# Reading an antibody interface with Mlr4654

One loop aspartate stands out on the Mlr4654 protein from Hyphomicrobiales: in the starting complex with an antibody Fv, it forms salt bridges with two arginines at once. No binding was measured; all structures and outcomes here are computed predictions.

Target sequence: MPISYSLPAKRRAAAFIVSAMAGLFAGQALADDVTFIMKNSHENAVEVELYSQDRKHVWPGGNEVYYLDDGDSKQIKLSCQQGETICYGAWVSGDKQTYWGTGPNNKDSCEDCCYTCEGGETEEINLVE

Starting Fv: VH: QVQLVQSGAEVKKPGASVKVSCKGSGYTLNRGAMHWVRQAPGQRLEWIGEILYVWDERKYNQKFKGRVTLTVDISASTAYMELSSLRSEDTAVYYCARFPNKDQPEIWGQGTLVTVSS VL: DVVMTQSPLSLPVTPGEPASISCRSSQSLSKGNGYRRVNWYLQKPGQSPQLLIYGVSKRASGVPDRFSGSGSGTDFTLKISRVEAEDVGVYYCMQSFGYPRTFGQGTKVEIK

Folding the sequences together gives this model.
Amino acid sequence: MPISYSLPAKRRAAAFIVSAMAGLFAGQALADDVTFIMKNSHENAVEVELYSQDRKHVWPGGNEVYYLDDGDSKQIKLSCQQGETICYGAWVSGDKQTYWGTGPNNKDSCEDCCYTCEGGETEEINLVE
Amino acid sequence: QVQLVQSGAEVKKPGASVKVSCKGSGYTLNRGAMHWVRQAPGQRLEWIGEILYVWDERKYNQKFKGRVTLTVDISASTAYMELSSLRSEDTAVYYCARFPNKDQPEIWGQGTLVTVSS
Amino acid sequence: DVVMTQSPLSLPVTPGEPASISCRSSQSLSKGNGYRRVNWYLQKPGQSPQLLIYGVSKRASGVPDRFSGSGSGTDFTLKISRVEAEDVGVYYCMQSFGYPRTFGQGTKVEIK
């Protein structure tokens, strides 16, 4: 009698162990951060998102943006995976044709707007016309 | 030591297709963009298109008008460029390239000669 | 398409002397960070292109400081302060301000 109850529990426990092992194959990354130092020297307000190049992830996420009025400077600290490549996209609020970096929705490949998540701060990224 | 290693030279007839492979060695092709560029004999470099791996986005030079398909096999660290409906003017050396970012230098493949002749 | 026009197309040089290559775009590249989306490449005979300058003026890793880039708007320049024999080949500018990415015609630099 006690043995029959343990057999079904063992099979369900094994299924959970397999699921946990599958999860272990997917997860692994060490946490780190990086701070983007951004200044809006454009005459209009600018909206900013940041895009991982190693996973499909956006900061701030949730269809929100970082917002910089004209003349604003902002330190944008990101929680990220150590070694992760992160590129900024910035655009004039209300005019997505005027942009820096990747632009909105990571639409443009960028050669000079990407940074590694390894702690510390970027240089001042000055958004000028 | 990071390299892009391309498939070997190809000889094709007009109307055929060619698929050039570009394998990353020493790193995984899972970030940024891979660009494809060609150079016909005696001509300037010509940008064909790019693929952004993580975001699954592709941009093509409209000159090729749907004849180009860029794909990637992430598990094999290999990018592919397929050019269909080949013409004699498609004879060129085809390069894959990863343009630089802050932490990584620009890397070009060795080039793949594709010859289109009757 | 943005047309990139290089001048000169052929540039014979004497080693030790300076050299300058001009590249002009058919559109102003100053909207957003467009002026920072010009690269310079050297293609030595029989080799793949190699990056010299990106973002108009930034030297790629390992590129000697005798190479410098400058420019804005429609006008961009690559300068070599003192040409060496290893600098021979064809130099290309490229814009990545818009799609498609486009290259100049090339400037062949060769020892006189």

That aspartate is target D108. HC and LC mark the binder's heavy and light chains, numbered sequentially along each chain. Each variant is compared with the parent, the best design so far.

## 1. LC S30F

Problem: Imagine the parent with only LC S30F changed, in CDR-L1. How would affinity compare?

Solution: Predicted affinity is comparable, so the parent stays. Serine and phenylalanine both merely graze target E129, and the ring gains no packing partner.

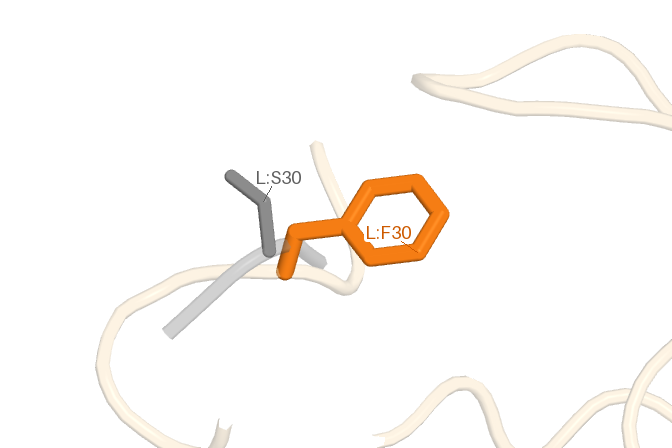
LC S30F is shown with the old side chain gray and the new one orange; target residues, blue in other close-ups, are too distant to draw. Only one of the repeated predictions is pictured each time, with dashes for its possible hydrogen bonds; the text follows the consensus of the predictions, so the two can differ.

## 2. HC L52R

Problem: Is the effect of HC L52R, in CDR-H2, positive, negative or null?

Solution: Strongly positive for predicted affinity, and this variant becomes the parent. Leucine hardly reaches target N106. Arginine hydrogen-bonds to that side chain and to the backbone of target N106 and K107, and rests against S109. A like-charge encounter between HC E50 and target D108 also disappears. A long, positive hydrogen-bond donor seems well suited to this polar loop.

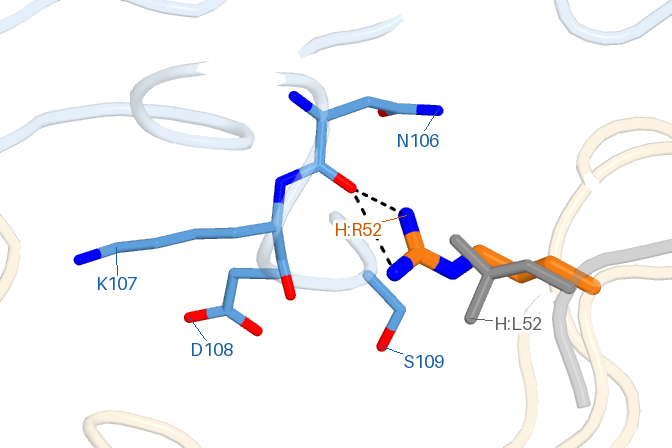
HC L52R is shown with target N106, K107, D108 and S109.

## 3. HC D103Y

Problem: With HC D103Y, in CDR-H3, is binding increased, decreased or unchanged?

Solution: Unchanged in the prediction, so aspartate stays. Its hydrogen bond to target T116 gives way to tyrosine packing against Y115 and T116 and bonding to the T116 backbone, apparently an even trade.

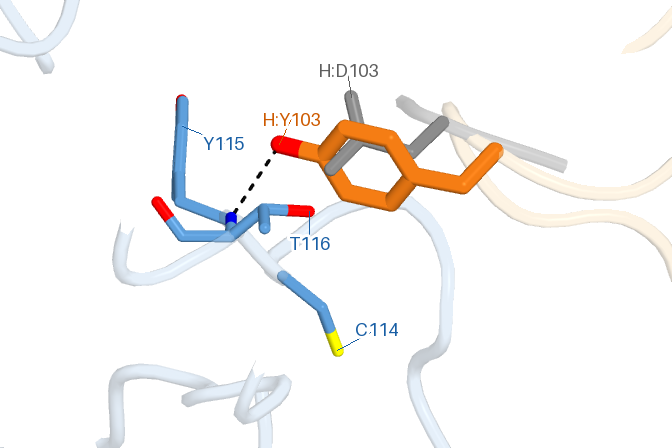
HC D103Y is shown with target C114, Y115 and T116.

## 4. HC H35N

Problem: Would HC H35N, in CDR-H1, make the binder better?

Solution: Probably not; it is modelled as worse and is dropped. Histidine only brushes target S109, and asparagine has no lasting contact. So small a difference hardly explains the result, though histidine may help support the neighbouring loops.

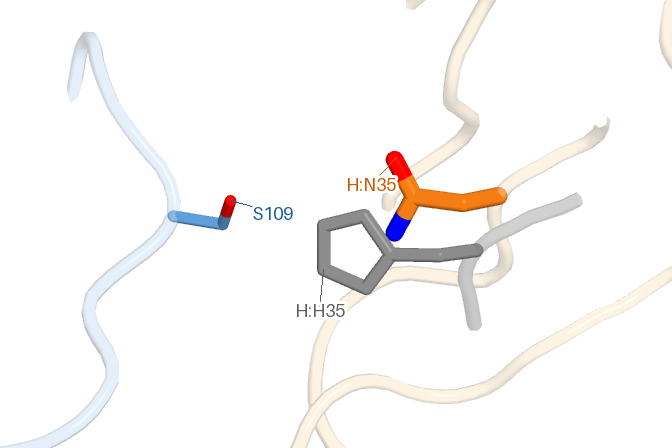
HC H35N is shown with target S109.

## 5. LC Y99L

Problem: Would LC Y99L, in CDR-L3, help or hurt the interaction?

Solution: It is predicted to hurt badly, and tyrosine stays. Tyrosine lies against target D108 and hydrogen-bonds to D108 and S109; leucine does neither. The salt bridge from LC R101 to target D108 also goes, as does packing by HC R52 and HC F99. New contacts, including a bridge from HC K59 to target D108, apparently cannot compensate.

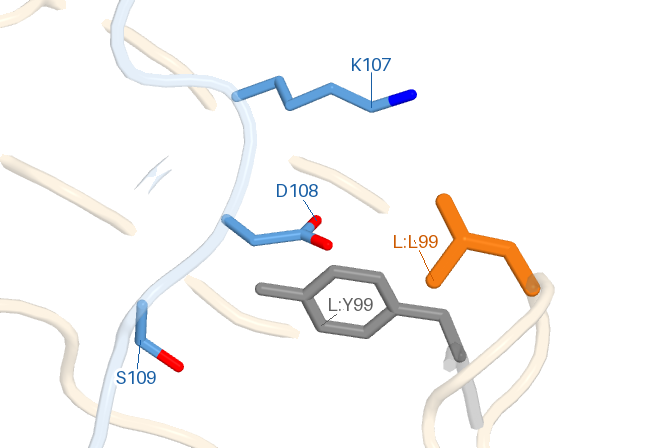
LC Y99L is shown with target K107, D108 and S109.

## 6. LC F97K

Problem: Suppose only LC F97K, in CDR-L3, separates a variant from the parent. How would affinity compare?

Solution: Computed affinity is lower, so phenylalanine stays. Both residues just skim target Y99 and D108, which leaves the loss unexplained by contacts. Perhaps the ring helps shape its own loop.

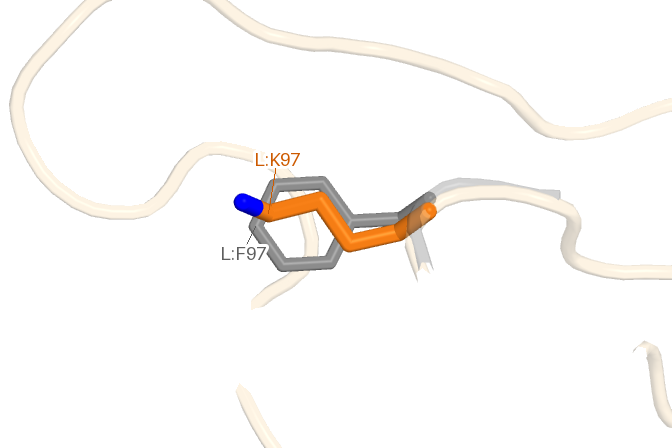
LC F97K is shown with no target residue near enough to draw.

## 7. HC P100W

Problem: Does HC P100W, in CDR-H3, have a positive, negative or null effect?

Solution: The predicted effect is null, and the parent stands. Proline scarcely meets target E111. Tryptophan settles against target T85, but HC F99 loses its packing with target E111, possibly cancelling the gain.

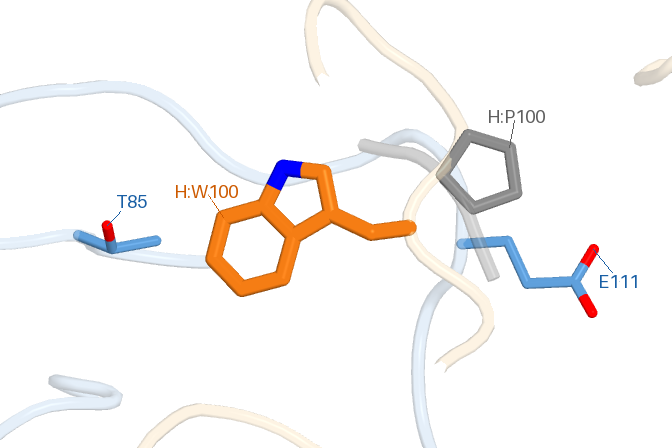
HC P100W is shown with target T85 and E111.

## 8. LC S30G

Problem: How would you classify binding after LC S30G: increased, decreased or unchanged?

Solution: Modelled binding is unchanged, so serine stays. Glycine gives up the faint contact with target E129. Elsewhere, HC R52 gains a hydrogen bond to the target backbone and LC R37 loses one. With phenylalanine also neutral, this side chain seems to matter little.

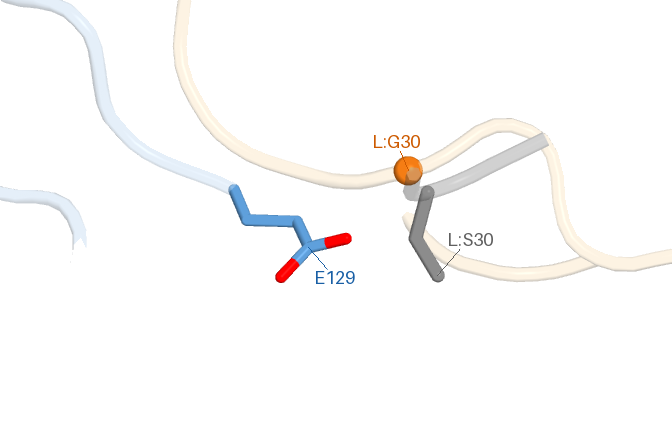
LC S30G is shown with target E129.

## 9. HC N30T

Problem: Would HC N30T, in CDR-H1, improve the binder?

Solution: Probably, yes; it is predicted to be better and joins HC L52R in the parent. Asparagine grazes target Q53 and D54, and threonine only Q53, so contacts do not explain the gain. The branched side chain might steady the loop.

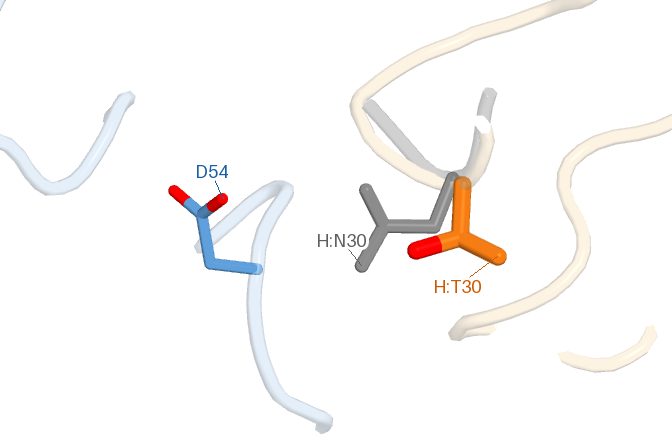
HC N30T is shown with target D54.

## 10. LC N33W

Problem: Does LC N33W, in CDR-L1, help or hurt?

Solution: Neither, by the prediction, and it is set aside. Asparagine rests against target Y99. Tryptophan makes a backbone-to-backbone hydrogen bond with that residue and packs against target W100, while LC S96 gains a bond to target E111. Added contacts need not improve a design.

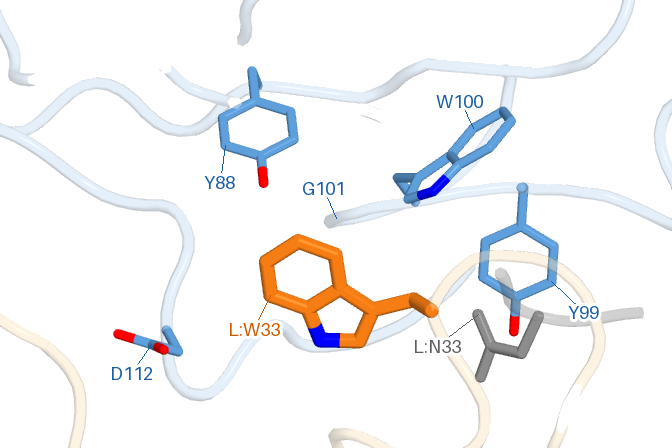
LC N33W is shown with target Y88, Y99, W100, G101 and D112, with the old binder laid onto the new pose.

## 11. HC W55Q

Problem: Picture the parent with HC W55Q alone, in CDR-H2. Where would its affinity stand?

Solution: Predicted affinity is far lower, so tryptophan stays. Its rings pack against target Y51, K56, H57, V58 and N106. Glutamine keeps the hydrogen bond to the target S52 backbone but loses that packing. Bonds from HC R52 to target K107 and from LC Y99 to target D108 also go. The broad aromatic surface probably anchors this part of the interface.

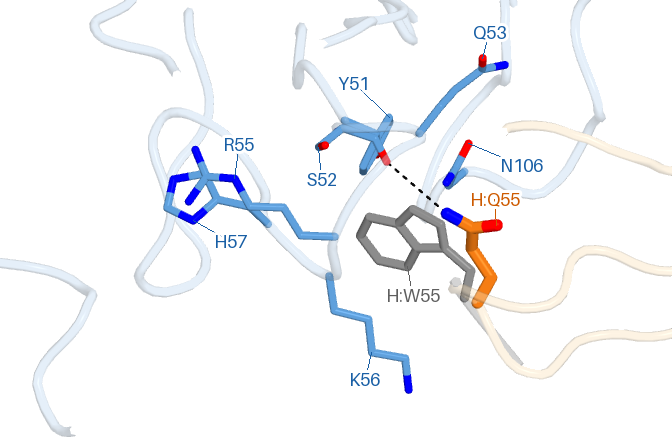
HC W55Q is shown with target residues including Y51, S52, K56, H57 and N106.

## 12. LC K58N

Problem: Is LC K58N, in CDR-L2, positive, negative or null for affinity?

Solution: Null, as computed, and the parent stands. Lysine forms a salt bridge with target D112, whereas asparagine holds no stable contact. The bridge may be worth little, as is common when water competes for both charges.

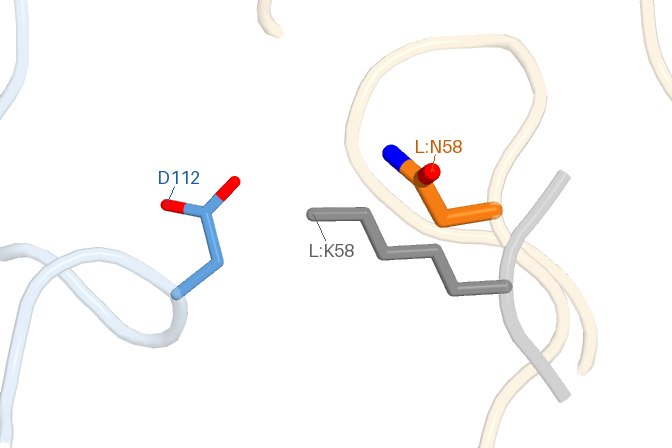
LC K58N is shown with target D112.

## 13. LC G32Y

Problem: Does LC G32Y, in CDR-L1, leave binding increased, decreased or unchanged?

Solution: Expected binding is unchanged, so glycine stays. Despite its size, tyrosine only skirts target T98 and Y99, just as glycine does.

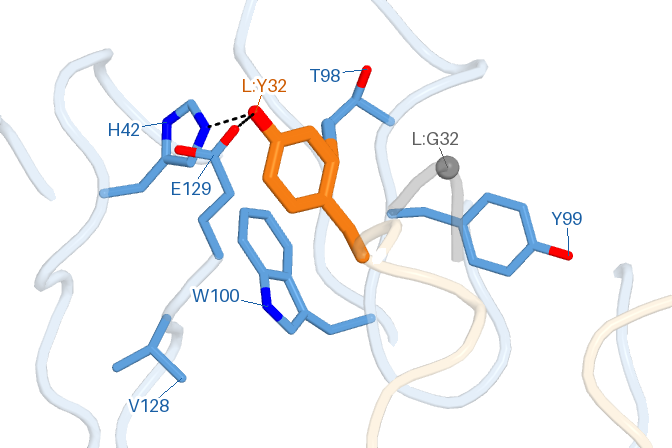
LC G32Y is shown with target residues including T98, Y99 and W100, with the old binder laid onto the new pose.

## 14. HC V54R

Problem: Would HC V54R, in CDR-H2, give a better binder?

Solution: Probably not; the prediction is worse, and valine stays. Valine lies against target Q53, D54 and R55. Arginine keeps only the last two, and HC R31 loses its hydrogen bond to target T85. A long, positive side chain may sit poorly beside target R55 and K56.

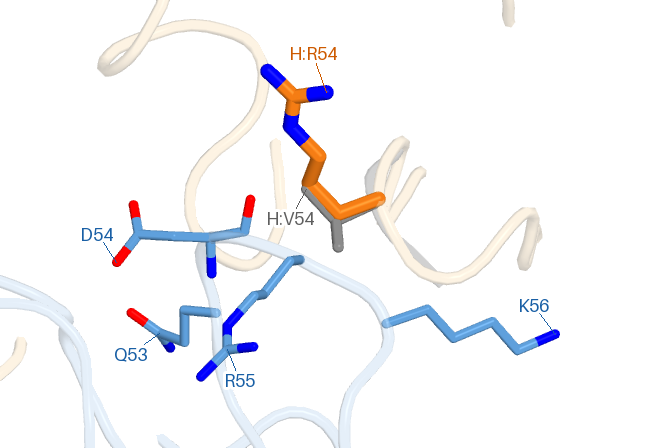
HC V54R is shown with target Q53, D54, R55 and K56.

## 15. LC Y99T

Problem: Would LC Y99T help or hurt the interaction?

Solution: It is predicted to hurt and is dropped. Threonine loses tyrosine's packing and hydrogen bonds at target D108 and S109, although salt bridges appear from HC K59 to target D108 and from HC K102 to target D112. Neither leucine's bulk nor threonine's hydroxyl replaces tyrosine, suggesting a need for a ring that carries the hydroxyl out to the target.

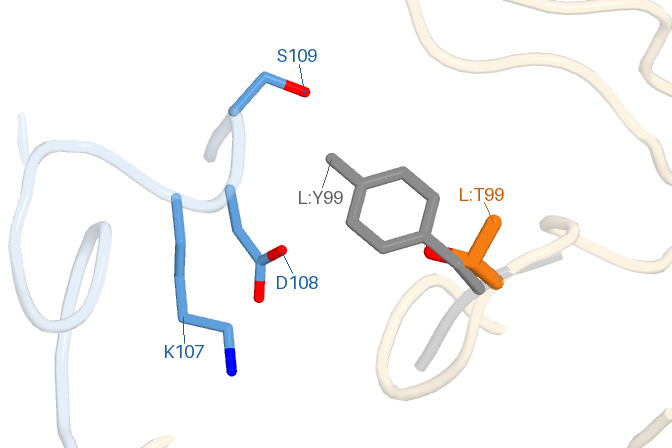
LC Y99T is shown with target K107, D108 and S109.

## 16. HC E57I

Problem: Imagine changing only HC E57I, in CDR-H2. How would affinity compare?

Solution: Predicted affinity is higher, and this variant becomes the parent. Glutamate has no lasting target contact, and isoleucine only brushes target N106. HC K102 gains a salt bridge to target D112, while hydrogen bonds from HC R31 to target T85 and from HC R52 to target N106 go. These shifts give no clear explanation, though removing a negative charge may suit a site rich in acidic residues.

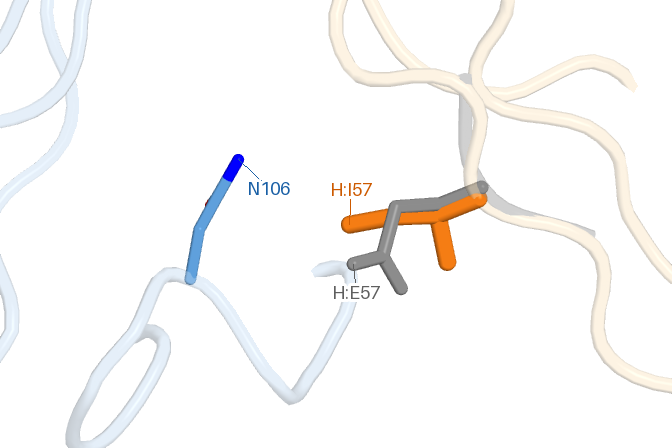
HC E57I is shown with target N106.

## 17. LC G32Y

Problem: On this new parent, is the effect of LC G32Y positive, negative or null?

Solution: Again the predicted effect is null, and glycine stays. Either residue lightly touches target T98, Y99, W100, V128 and E129. Nearby LC Y35 gains contacts with target Y88 and W100, without evident benefit.

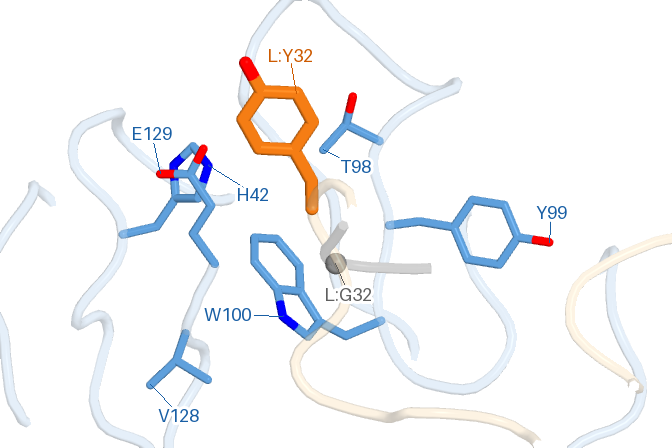
LC G32Y is shown with target H42, T98, Y99, W100, V128 and E129.

## What the target wants

The best design carries HC N30T + HC L52R + HC E57I. It is predicted to be far better than the start, and its interface is modelled with confidence.

Final Fv: VH: QVQLVQSGAEVKKPGASVKVSCKGSGYTLTRGAMHWVRQAPGQRLEWIGEIRYVWDIRKYNQKFKGRVTLTVDISASTAYMELSSLRSEDTAVYYCARFPNKDQPEIWGQGTLVTVSS VL: DVVMTQSPLSLPVTPGEPASISCRSSQSLSKGNGYRRVNWYLQKPGQSPQLLIYGVSKRASGVPDRFSGSGSGTDFTLKISRVEAEDVGVYYCMQSFGYPRTFGQGTKVEIK

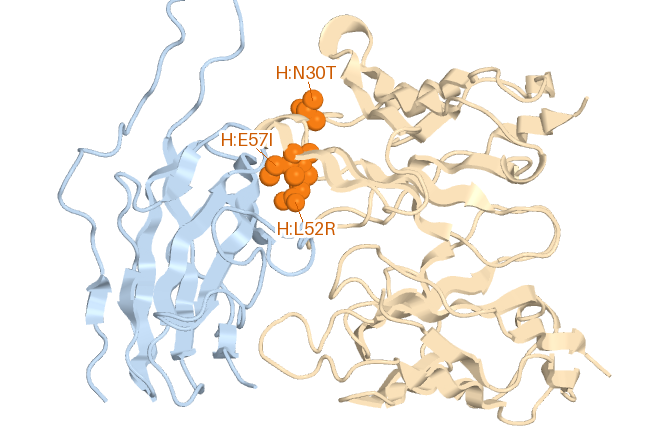
The final complex is shown with the target pale blue, the binder pale orange and the side chains of HC N30T + HC L52R + HC E57I as orange spheres.

The predictions favor long hydrogen-bond donors around the target loop from N106 to S109: arginine at HC 52 and tyrosine at LC 99. LC R37 and LC R101 supply the salt bridges to target D108, though neither is varied here. Against the target stretch from Y51 to V58, the predictions favor a broad tryptophan at HC 55 beside a compact valine at HC 54.

They also prefer HC T30, HC I57, HC H35 and LC F97 to the alternatives tried, although these residues scarcely reach the target. Extra aromatic bulk at the positions tried in CDR-L1 and CDR-H3 brings no predicted gain, and the LC K58 salt bridge appears dispensable. The predictions argue against positive side chains at HC 54 and LC 97 and, above all, against giving up the rings of HC W55 and LC Y99.